The target is an Activator of Hsp90 ATPase homolog 1-like protein from the Chryseobacterium group, possibly a single domain of it. Its binding site combines strands rich in aromatic side chains, a helical stretch and loops bearing several polar and charged residues.

Target sequence: METIKIDITILAPASKVWELYTQSAHIAKWNVVDNRWKCGASNVDFREGGEFKNTMSLKDGSYSFDYAGTFESIVPGQKIIYRTKDGRTVVVDFETIDPTTTRISQDIEPDKLNSFESQRQEYYNILNNFHKYVENH

Starting nanobody (VHH) binder: QVQLVESGGGLVQAGGSLRLSCAASGITISYYDMAWYRQDPGKQRALVARISTDGSTIYDDSVKGRFTISRDNAKNTVHLQMNSLKPEDTAVYYCNAIRGYPLGEYWGQGTQVTVSS

Predicted structure:
């Protein structure tokens, strides 16, 4: 099965990128598709076998859902593999380009209900929000 | 390819009625919450009405009692019955489909509604 492959280069040290990607307080700030959304709660047990649940809500109060899963593998500062509740695998890689620059990459198993390109665009928009968050935090 | 195509807009005198229709292709709307949004020039799109997969509805306060959203899952269509129209209802109206987990969202191209006094 073809996976969604996205990446972005962030002007920040890998330790900072890792910290801001993995802590629930930060996740709640950047983990949105666009400014119509908020992450109402982020609960993250960041360990192998730990679960996460991020509650995504439209700011107008008209729609909400949970994005949830389980961490399968964590290589500190380098790689996270997690599985969503609907059974899809996501691989996140953190590559140090130089001491102030980090490339974050995601390899995402697509769902079967939405088009491949619309999924890719939505995941990329979230990754870009993270990019902006890191560079402004 | 997913498409949402709105129809039924136009010019109507205040106090009149219009019925907007949204025909979906490329998705099965029974899996989606469906909505109508409006956009005024220079502003973000604002929710007018939403109908969930179970048929429950949410309306903006300004249209309660005047507008009715409905869905026909067998025909893959959504409608907005707009009664007692006012000049302030003038806007471009967009059909929206959304589902969470996993998130999917689609928009139509919009249809103009113009209410003359």
């Amino acid at each position: 099965m073809e996976t969604i492959k996205i990446d972005i280069t962030i002007l920040a040290p890998a330790s900072k990128v890792w910290e801001l990607y993995t802590q629930s307080a930060h996740i709640a700030k950047w983990n949105v598709v666009d400014n119509r959304w908020k992450c109402g709660a982020s609960n993250v047990d960041f360990r192998e076998g730990g679960e996460f649940k991020n509650t995504m809500s439209l700011k107008d109060g008209s729609y909400s859902f949970d994005y949830a899963g389980t961490f399968e593998s964590i290589v500190p500062g380098q790689k996270i593999i997690y599985r969503t509740k609907d059974g899809r695998t996501v691989v996140v890689d953190f590559e140090t380009i130089d001491p102030t620059t980090t490339r974050i990459s995601q390899d995402i198993e697509p769902d079967k209900l939405n088009s491949f390109e619309s999924q890719r665009q939505e995941y990329y928009n979230i990754l870009n929000n993270f990019h902006k968050y890191v560079e402004n935090h | 390819q997913v498409q949402l195509v709105e129809s039924g807009g136009g010019l109507v005198q205040a106090g009149g009625s219009l019925r907007l229709s949204c025909a979906a292709s490329g998705i099965t709307i029974s899996y989606y919450d469906m909505a109508w949004y409006r956009q005024d020039p220079g502003k973000q799109r604002a929710l007018v009405a939403r109908i969930s997969t179970d048929g429950s509805t949410i309306y903006d306060d300004s249209v309660k009692g005047r507008f009715t959203i409905s869905r026909d899952n067998a025909k893959n269509t959504v409608h907005l019955q707009m009664n007692s129209l006012k000049p302030e209802d003038t806007a471009v109206y967009y059909c929206n489909a959304i589902r969470g987990y996993p998130l999917g969202e689609y928009w139509g191209q919009g249809t103009q509604v113009t209410v003359s006094s």

Numbering runs sequentially along each chain, without an antibody scheme. The binder meets the site mainly through its CDR3 loop, including residues 98 to 106, with help from CDR1 and CDR2. All structures and binding outcomes here come from computation, and none has been measured. Each design is made from, and compared with, the best so far, called the incumbent.

## Proline at 103

What happens when CDR3 takes the swap L103P? Predicted affinity is lower. The binder's Leu103 rests against target Val33, Trp37, Phe65 and Glu122, whereas proline keeps only Phe65 of these. A new backbone hydrogen bond to target Asn114 apparently cannot repay the lost packing.

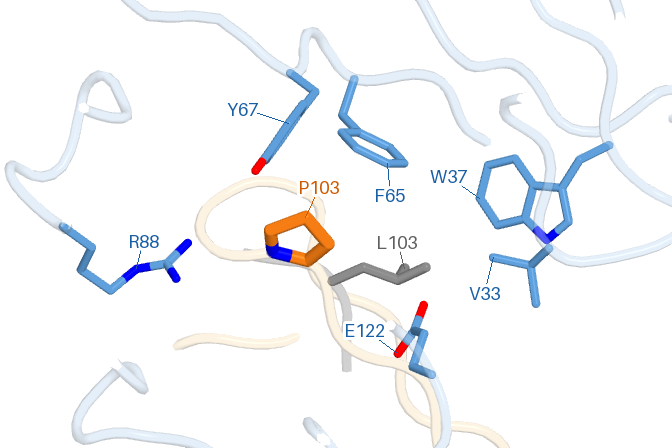
L103P is shown with the old side chain in gray, the new in orange, and target residues including Val33, Trp37 and Phe65 in blue. Throughout, dashed lines are the polar contacts of just the one model drawn; the text follows the consensus of the predictions, so the two can differ.

## Swaps across CDR2 and CDR3

How do I58Y, R99K and Y101V fare together? The design scores below the incumbent. In CDR2, Tyr58 still touches target Ser62, and in CDR3, Lys99 adds a salt bridge to target Asp111. The binder's Val101, however, loses tyrosine's hydrogen bonds to the target backbone at Ala68 and Lys85, along with some packing. That may be the cost, though no swap is isolated.

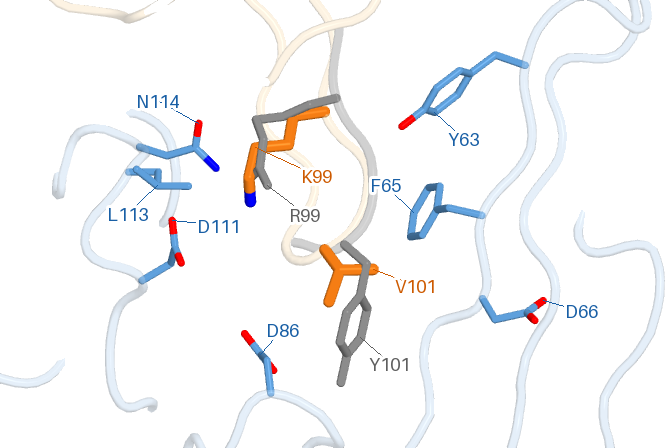
Y101V and R99K appear with target Phe65, Asp86, Asp111 and Leu113.

## Valine and serine

Does pairing L103V with G104S make a difference? Predicted affinity is about the same, and the incumbent stays. The binder's Val103 still covers target Val33, Trp37 and Phe65 but falls short of Glu122, while its Ser104 hydrogen-bonds to target Asn114. Small gains and losses may cancel.

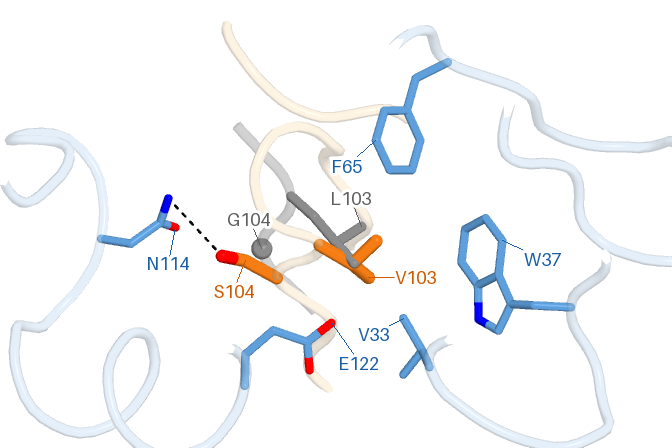
L103V and G104S are drawn with target Val33, Trp37, Phe65 and Asn114.

## Alternating CDR3 positions

What follows from Y101V, L103H and E105M? The result is a large predicted loss, and the binder cannot be placed reliably. The swaps remove a hydrogen-bonding tyrosine, a leucine on the hydrophobic patch and a salt bridge to target Arg36. Any of these could matter.

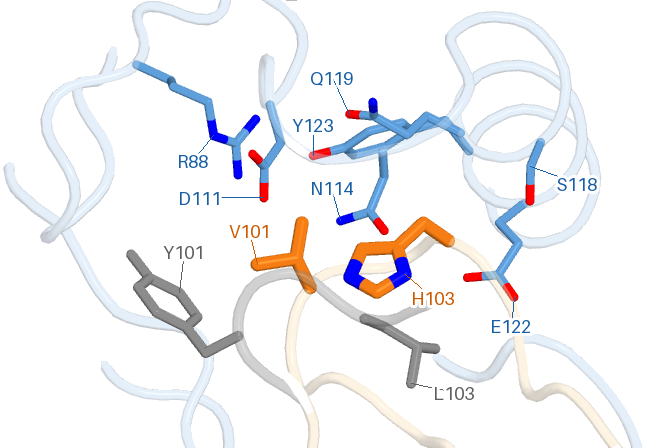
Y101V and L103H are shown with target Arg88, Asn114 and Glu122.

## A charge reversal and an alanine

What about D33K in CDR1 with Y106A in CDR3? This design is expected to be a far weaker binder, with no dependable bound structure. The binder's Asp33 had lain against target Tyr63, while its Tyr106 only grazed the target around Ser118. Reversing an interface charge is a plausible cause, but the swaps cannot be separated.

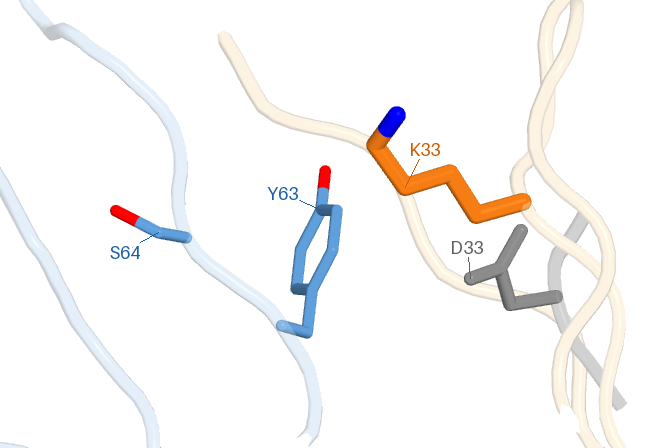
D33K appears beside target Tyr63 and Ser64.

## Leucine, arginine and alanine

Where do Y32L, Y101R and G104A leave the design? It is a poorer predicted binder. In CDR1, Leu32 loses tyrosine's hydrogen bond to target Asn114, which the new alanine only brushes. The binder's Arg101 hydrogen-bonds to target Asn31 and meets Tyr67, Tyr123 and Ile126, but gives up the bonds to the target backbone. The new contacts seem not to make up for the old.

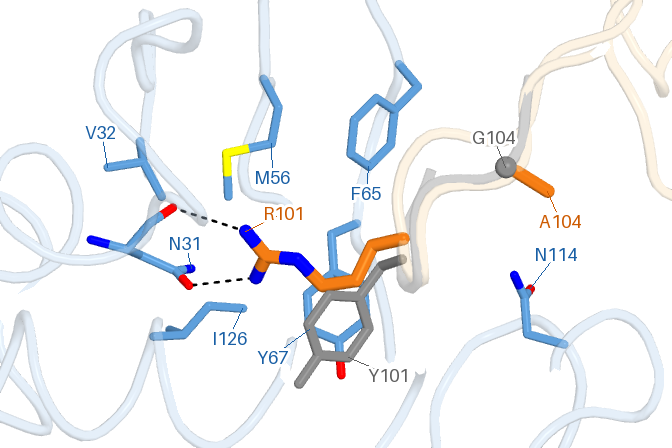
Y101R and G104A are shown near target Asn31, Tyr67 and Asn114, with the old binder laid onto the new pose.

## Positions 29 and 102

How does the binder respond to I29V and P102D? Predicted affinity is far lower, and its placement becomes uncertain. Ile29 in CDR1 had no lasting target contact, but the binder's Pro102 sat against target Arg88 and Asp111. Aspartate removes proline's backbone restraint and could put like charges together, making it the likelier, though unproven, cause.

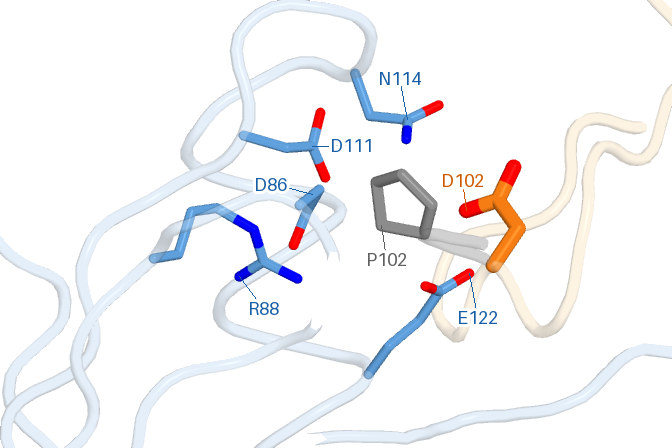
P102D is laid onto the earlier design's pose, near target Asp86, Arg88 and Asp111.

## Arginine at 104

What does G104R do alone? It brings a predicted loss. Glycine hardly reached the target, whereas arginine lies against target Asn114 and hydrogen-bonds to Gln119. Yet the binder's neighboring Leu103 loses contact with target Glu122. Disturbing that neighbor, or confining a long charged side chain, may cost more than the new bond returns.

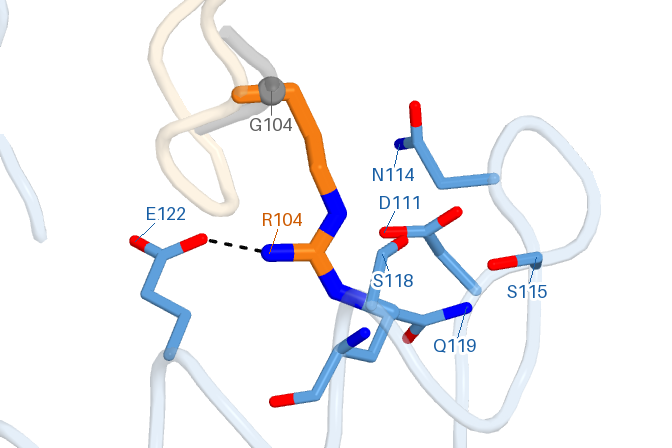
G104R is drawn with target Asn114, Gln119 and Glu122.

## Lysine at 50

Does R50K, which keeps the positive charge, matter in CDR2? The design scores far below the incumbent, and no trustworthy complex emerges. The binder's Arg50 both presses against and hydrogen-bonds to target Ser62. Lysine lacks arginine's flat, branched hydrogen-bonding group, so geometry probably counts here as well as charge.

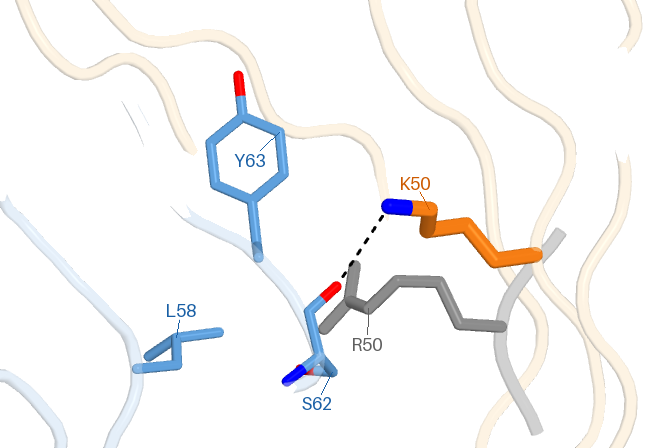
R50K appears with target Leu58, Ser62 and Tyr63.

## Tryptophan at 103

What comes of the bulky swap L103W? Predicted affinity is higher, and this design becomes the incumbent. The contacts do not readily explain why. In this structure, tryptophan gives up leucine's packing and only skims target Ser118, Gln119 and Glu122, although the binder's Tyr106 now settles against target Ser118.

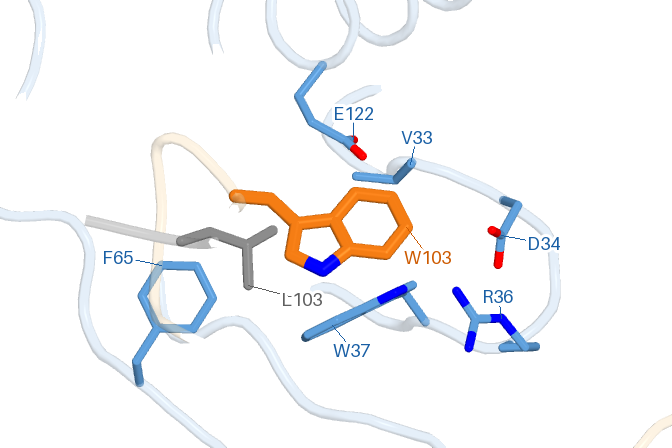
L103W is shown with target Val33, Trp37, Phe65 and Glu122.

## Aspartate and leucine

With Trp103 in the binder, how do Y101D and G104L fare? They give a predicted gain, and both are carried forward. The binder's Tyr101, by now lying against target Phe65 and Ile126, becomes an aspartate that forms a salt bridge with target Arg88, despite the like charge of target Asp86 nearby.

The binder's Leu104 covers target Asn114, Ser118 and Gln119, and its Trp103 gains packing with target Val32 and Met56. Charge pairing and a closer fit may both contribute, so neither swap gets sole credit.

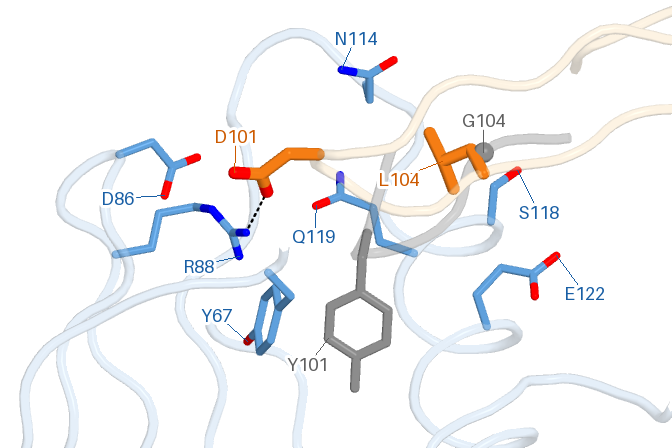
Y101D and G104L appear with target Asp86, Arg88, Asn114 and Ser118.

## Phenylalanine at 99

What does R99F do to this incumbent? It makes a far poorer predicted binder, with no reliable docked arrangement. The binder's Arg99 had only glancing contact with target Tyr63 and Asn114, so the contacts leave the size of the loss unexplained.

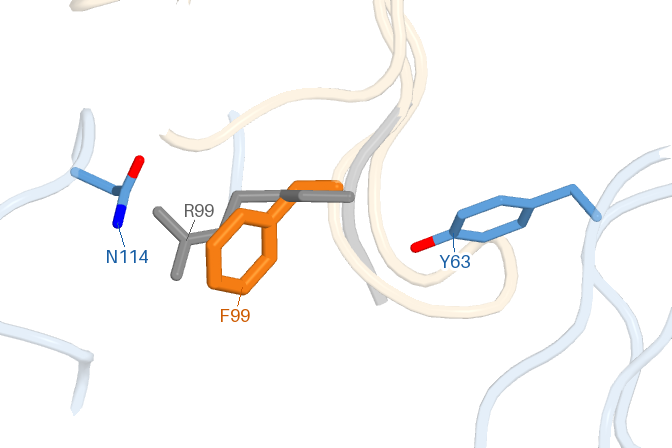
R99F is laid onto the earlier design's pose, beside target Tyr63 and Asn114.

## Glutamate and valine

How does G100E work out alongside L104V? Predicted affinity is much lower. The binder's Glu100 touches target Phe65 but loses glycine's backbone hydrogen bond to target Tyr63, and its shorter Val104 scarcely reaches the surface. The binder's Arg50 also lets go of target Ser62, suggesting a disturbance that spreads beyond CDR3.

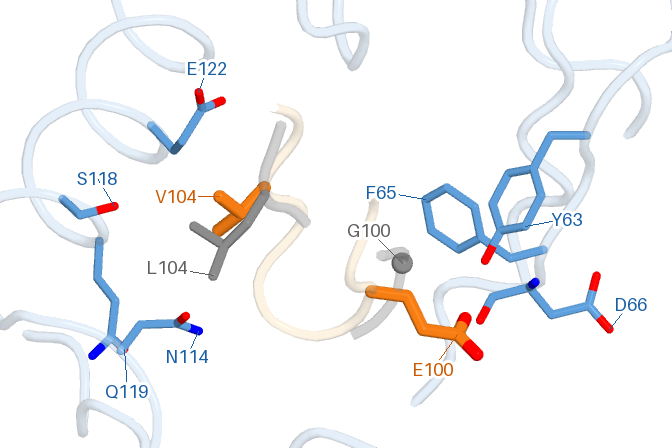
L104V and G100E are drawn with target Tyr63, Phe65, Asn114 and Ser118.

## Positions 98 and 100

What if I98P comes with G100L? The design scores far below the incumbent, and its binding position is unresolved. The binder's Ile98 had nestled against target Trp37 and Tyr63, with its Gly100 backbone bonded to that same tyrosine. Proline restricts the backbone and leucine adds bulk, so either could distort this stretch.

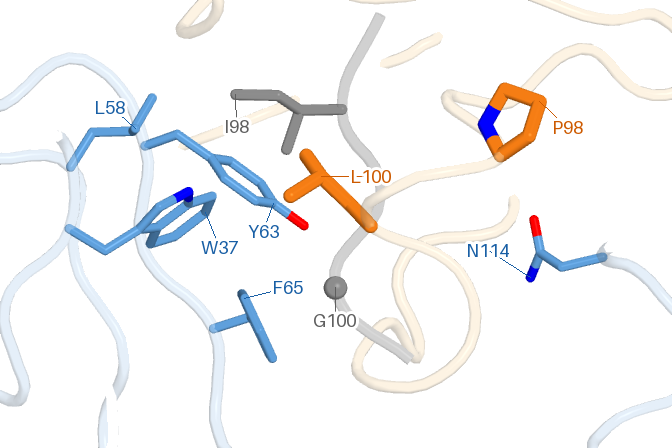
G100L and I98P are shown with target Trp37, Leu58 and Tyr63.

## Phenylalanine and two prolines

What do R99F, D101P and W103P do together? The design is expected to be a stronger binder and becomes the incumbent, keeping all three. The binder's Phe99 lies against target Leu113 and Asn114, and its Pro101 trades the salt bridge for packing with target Phe65 and Tyr67. Its Pro103 fits against target Val33, Trp37, Met56, Phe65, Glu122 and Ile126, while its unchanged Pro102 shifts onto target Glu122 and Tyr123.

Three consecutive prolines may hold the loop in a shape suited to this largely hydrophobic surface. Both R99F and proline at 103 brought predicted losses alone in earlier designs, so their value appears to depend on their neighbors.

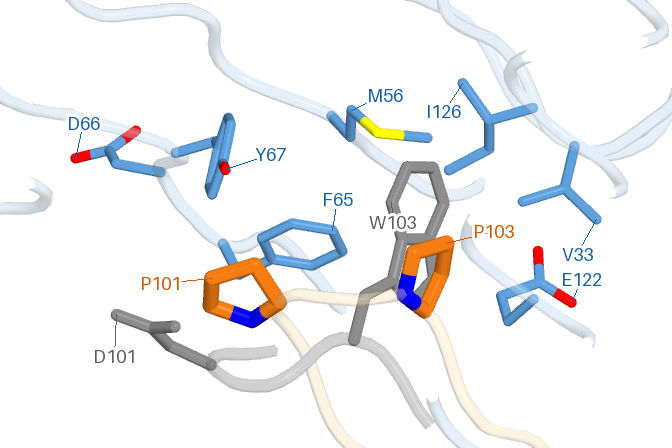
W103P and D101P appear with target Val33, Met56, Phe65 and Tyr67.

## Histidine, lysine and phenylalanine

Where do Y31H, I98K and L104F lead? They bring a large predicted loss, with no credible bound arrangement, and the incumbent stays. Tyr31 in CDR1 had leaned on target Leu113, the binder's Ile98 on target Trp37, Leu58 and Tyr63, and its Leu104 on target Asn114, Ser118 and Glu122. Placing lysine's charge against a hydrophobic patch is a likely penalty, though the other swaps may share the blame.

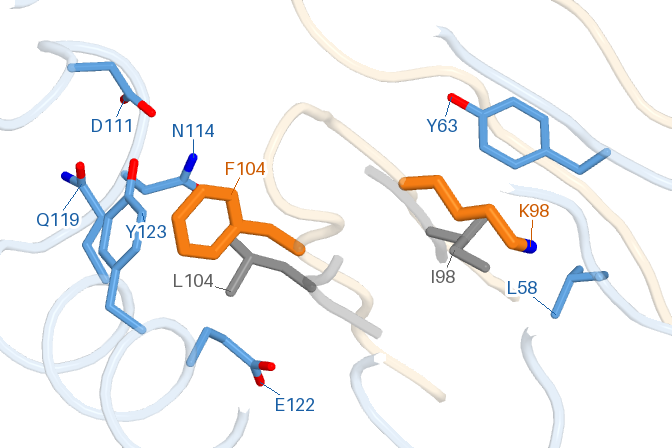
L104F and I98K are drawn with target Leu58, Tyr63, Asn114 and Glu122.

## What the target wants

The best design overall carries R99F, Y101P, L103P and G104L relative to the start. Its predicted affinity is far higher, and its interface is modelled with confidence.

Final sequence: QVQLVESGGGLVQAGGSLRLSCAASGITISYYDMAWYRQDPGKQRALVARISTDGSTIYDDSVKGRFTISRDNAKNTVHLQMNSLKPEDTAVYYCNAIFGPPPLEYWGQGTQVTVSS

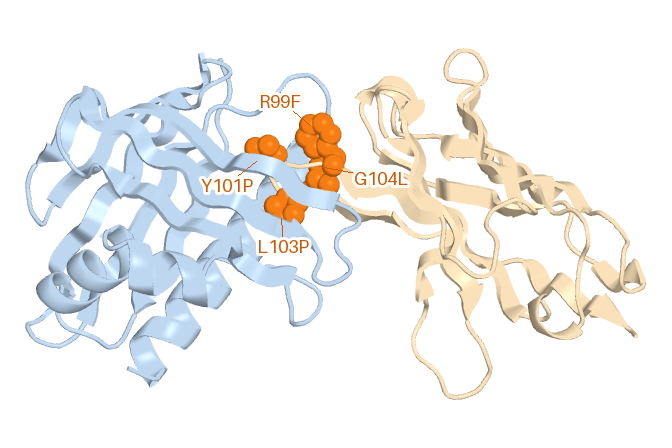
The final complex shows the target in pale blue and the binder in pale orange, with side chains that differ from the start as orange spheres.

The predictions favor a compact, hydrophobic CDR3. Prolines at binder positions 101 to 103 together cover the target from Trp37, Phe65 and Tyr67 across to the helix at Glu122, Tyr123 and Ile126. Beside them, the binder's Ile98 supplies nonpolar packing, its Gly100 makes a backbone hydrogen bond to target Tyr63, and its Leu104 reaches target Asn114 and Ser118. Phenylalanine at binder position 99 is favored only in the design with the proline run.

Polar contacts surround this core. Arginine at binder position 50, bonded to target Ser62, has the clearest support. The best design also joins binder Tyr32 to target Asn114, binder Glu105 to target Arg36 and binder Tyr106 to target Ser118, while binder Tyr31 and Asp33 rest on target Leu113 and Tyr63, respectively.

In the binder, the predictions disfavor lysine at 50 and arginine at 104. Less certainly, because these swaps came in combinations, they also argue against lysine at 33, lysine or proline at 98, larger residues at 100 and aspartate at 102.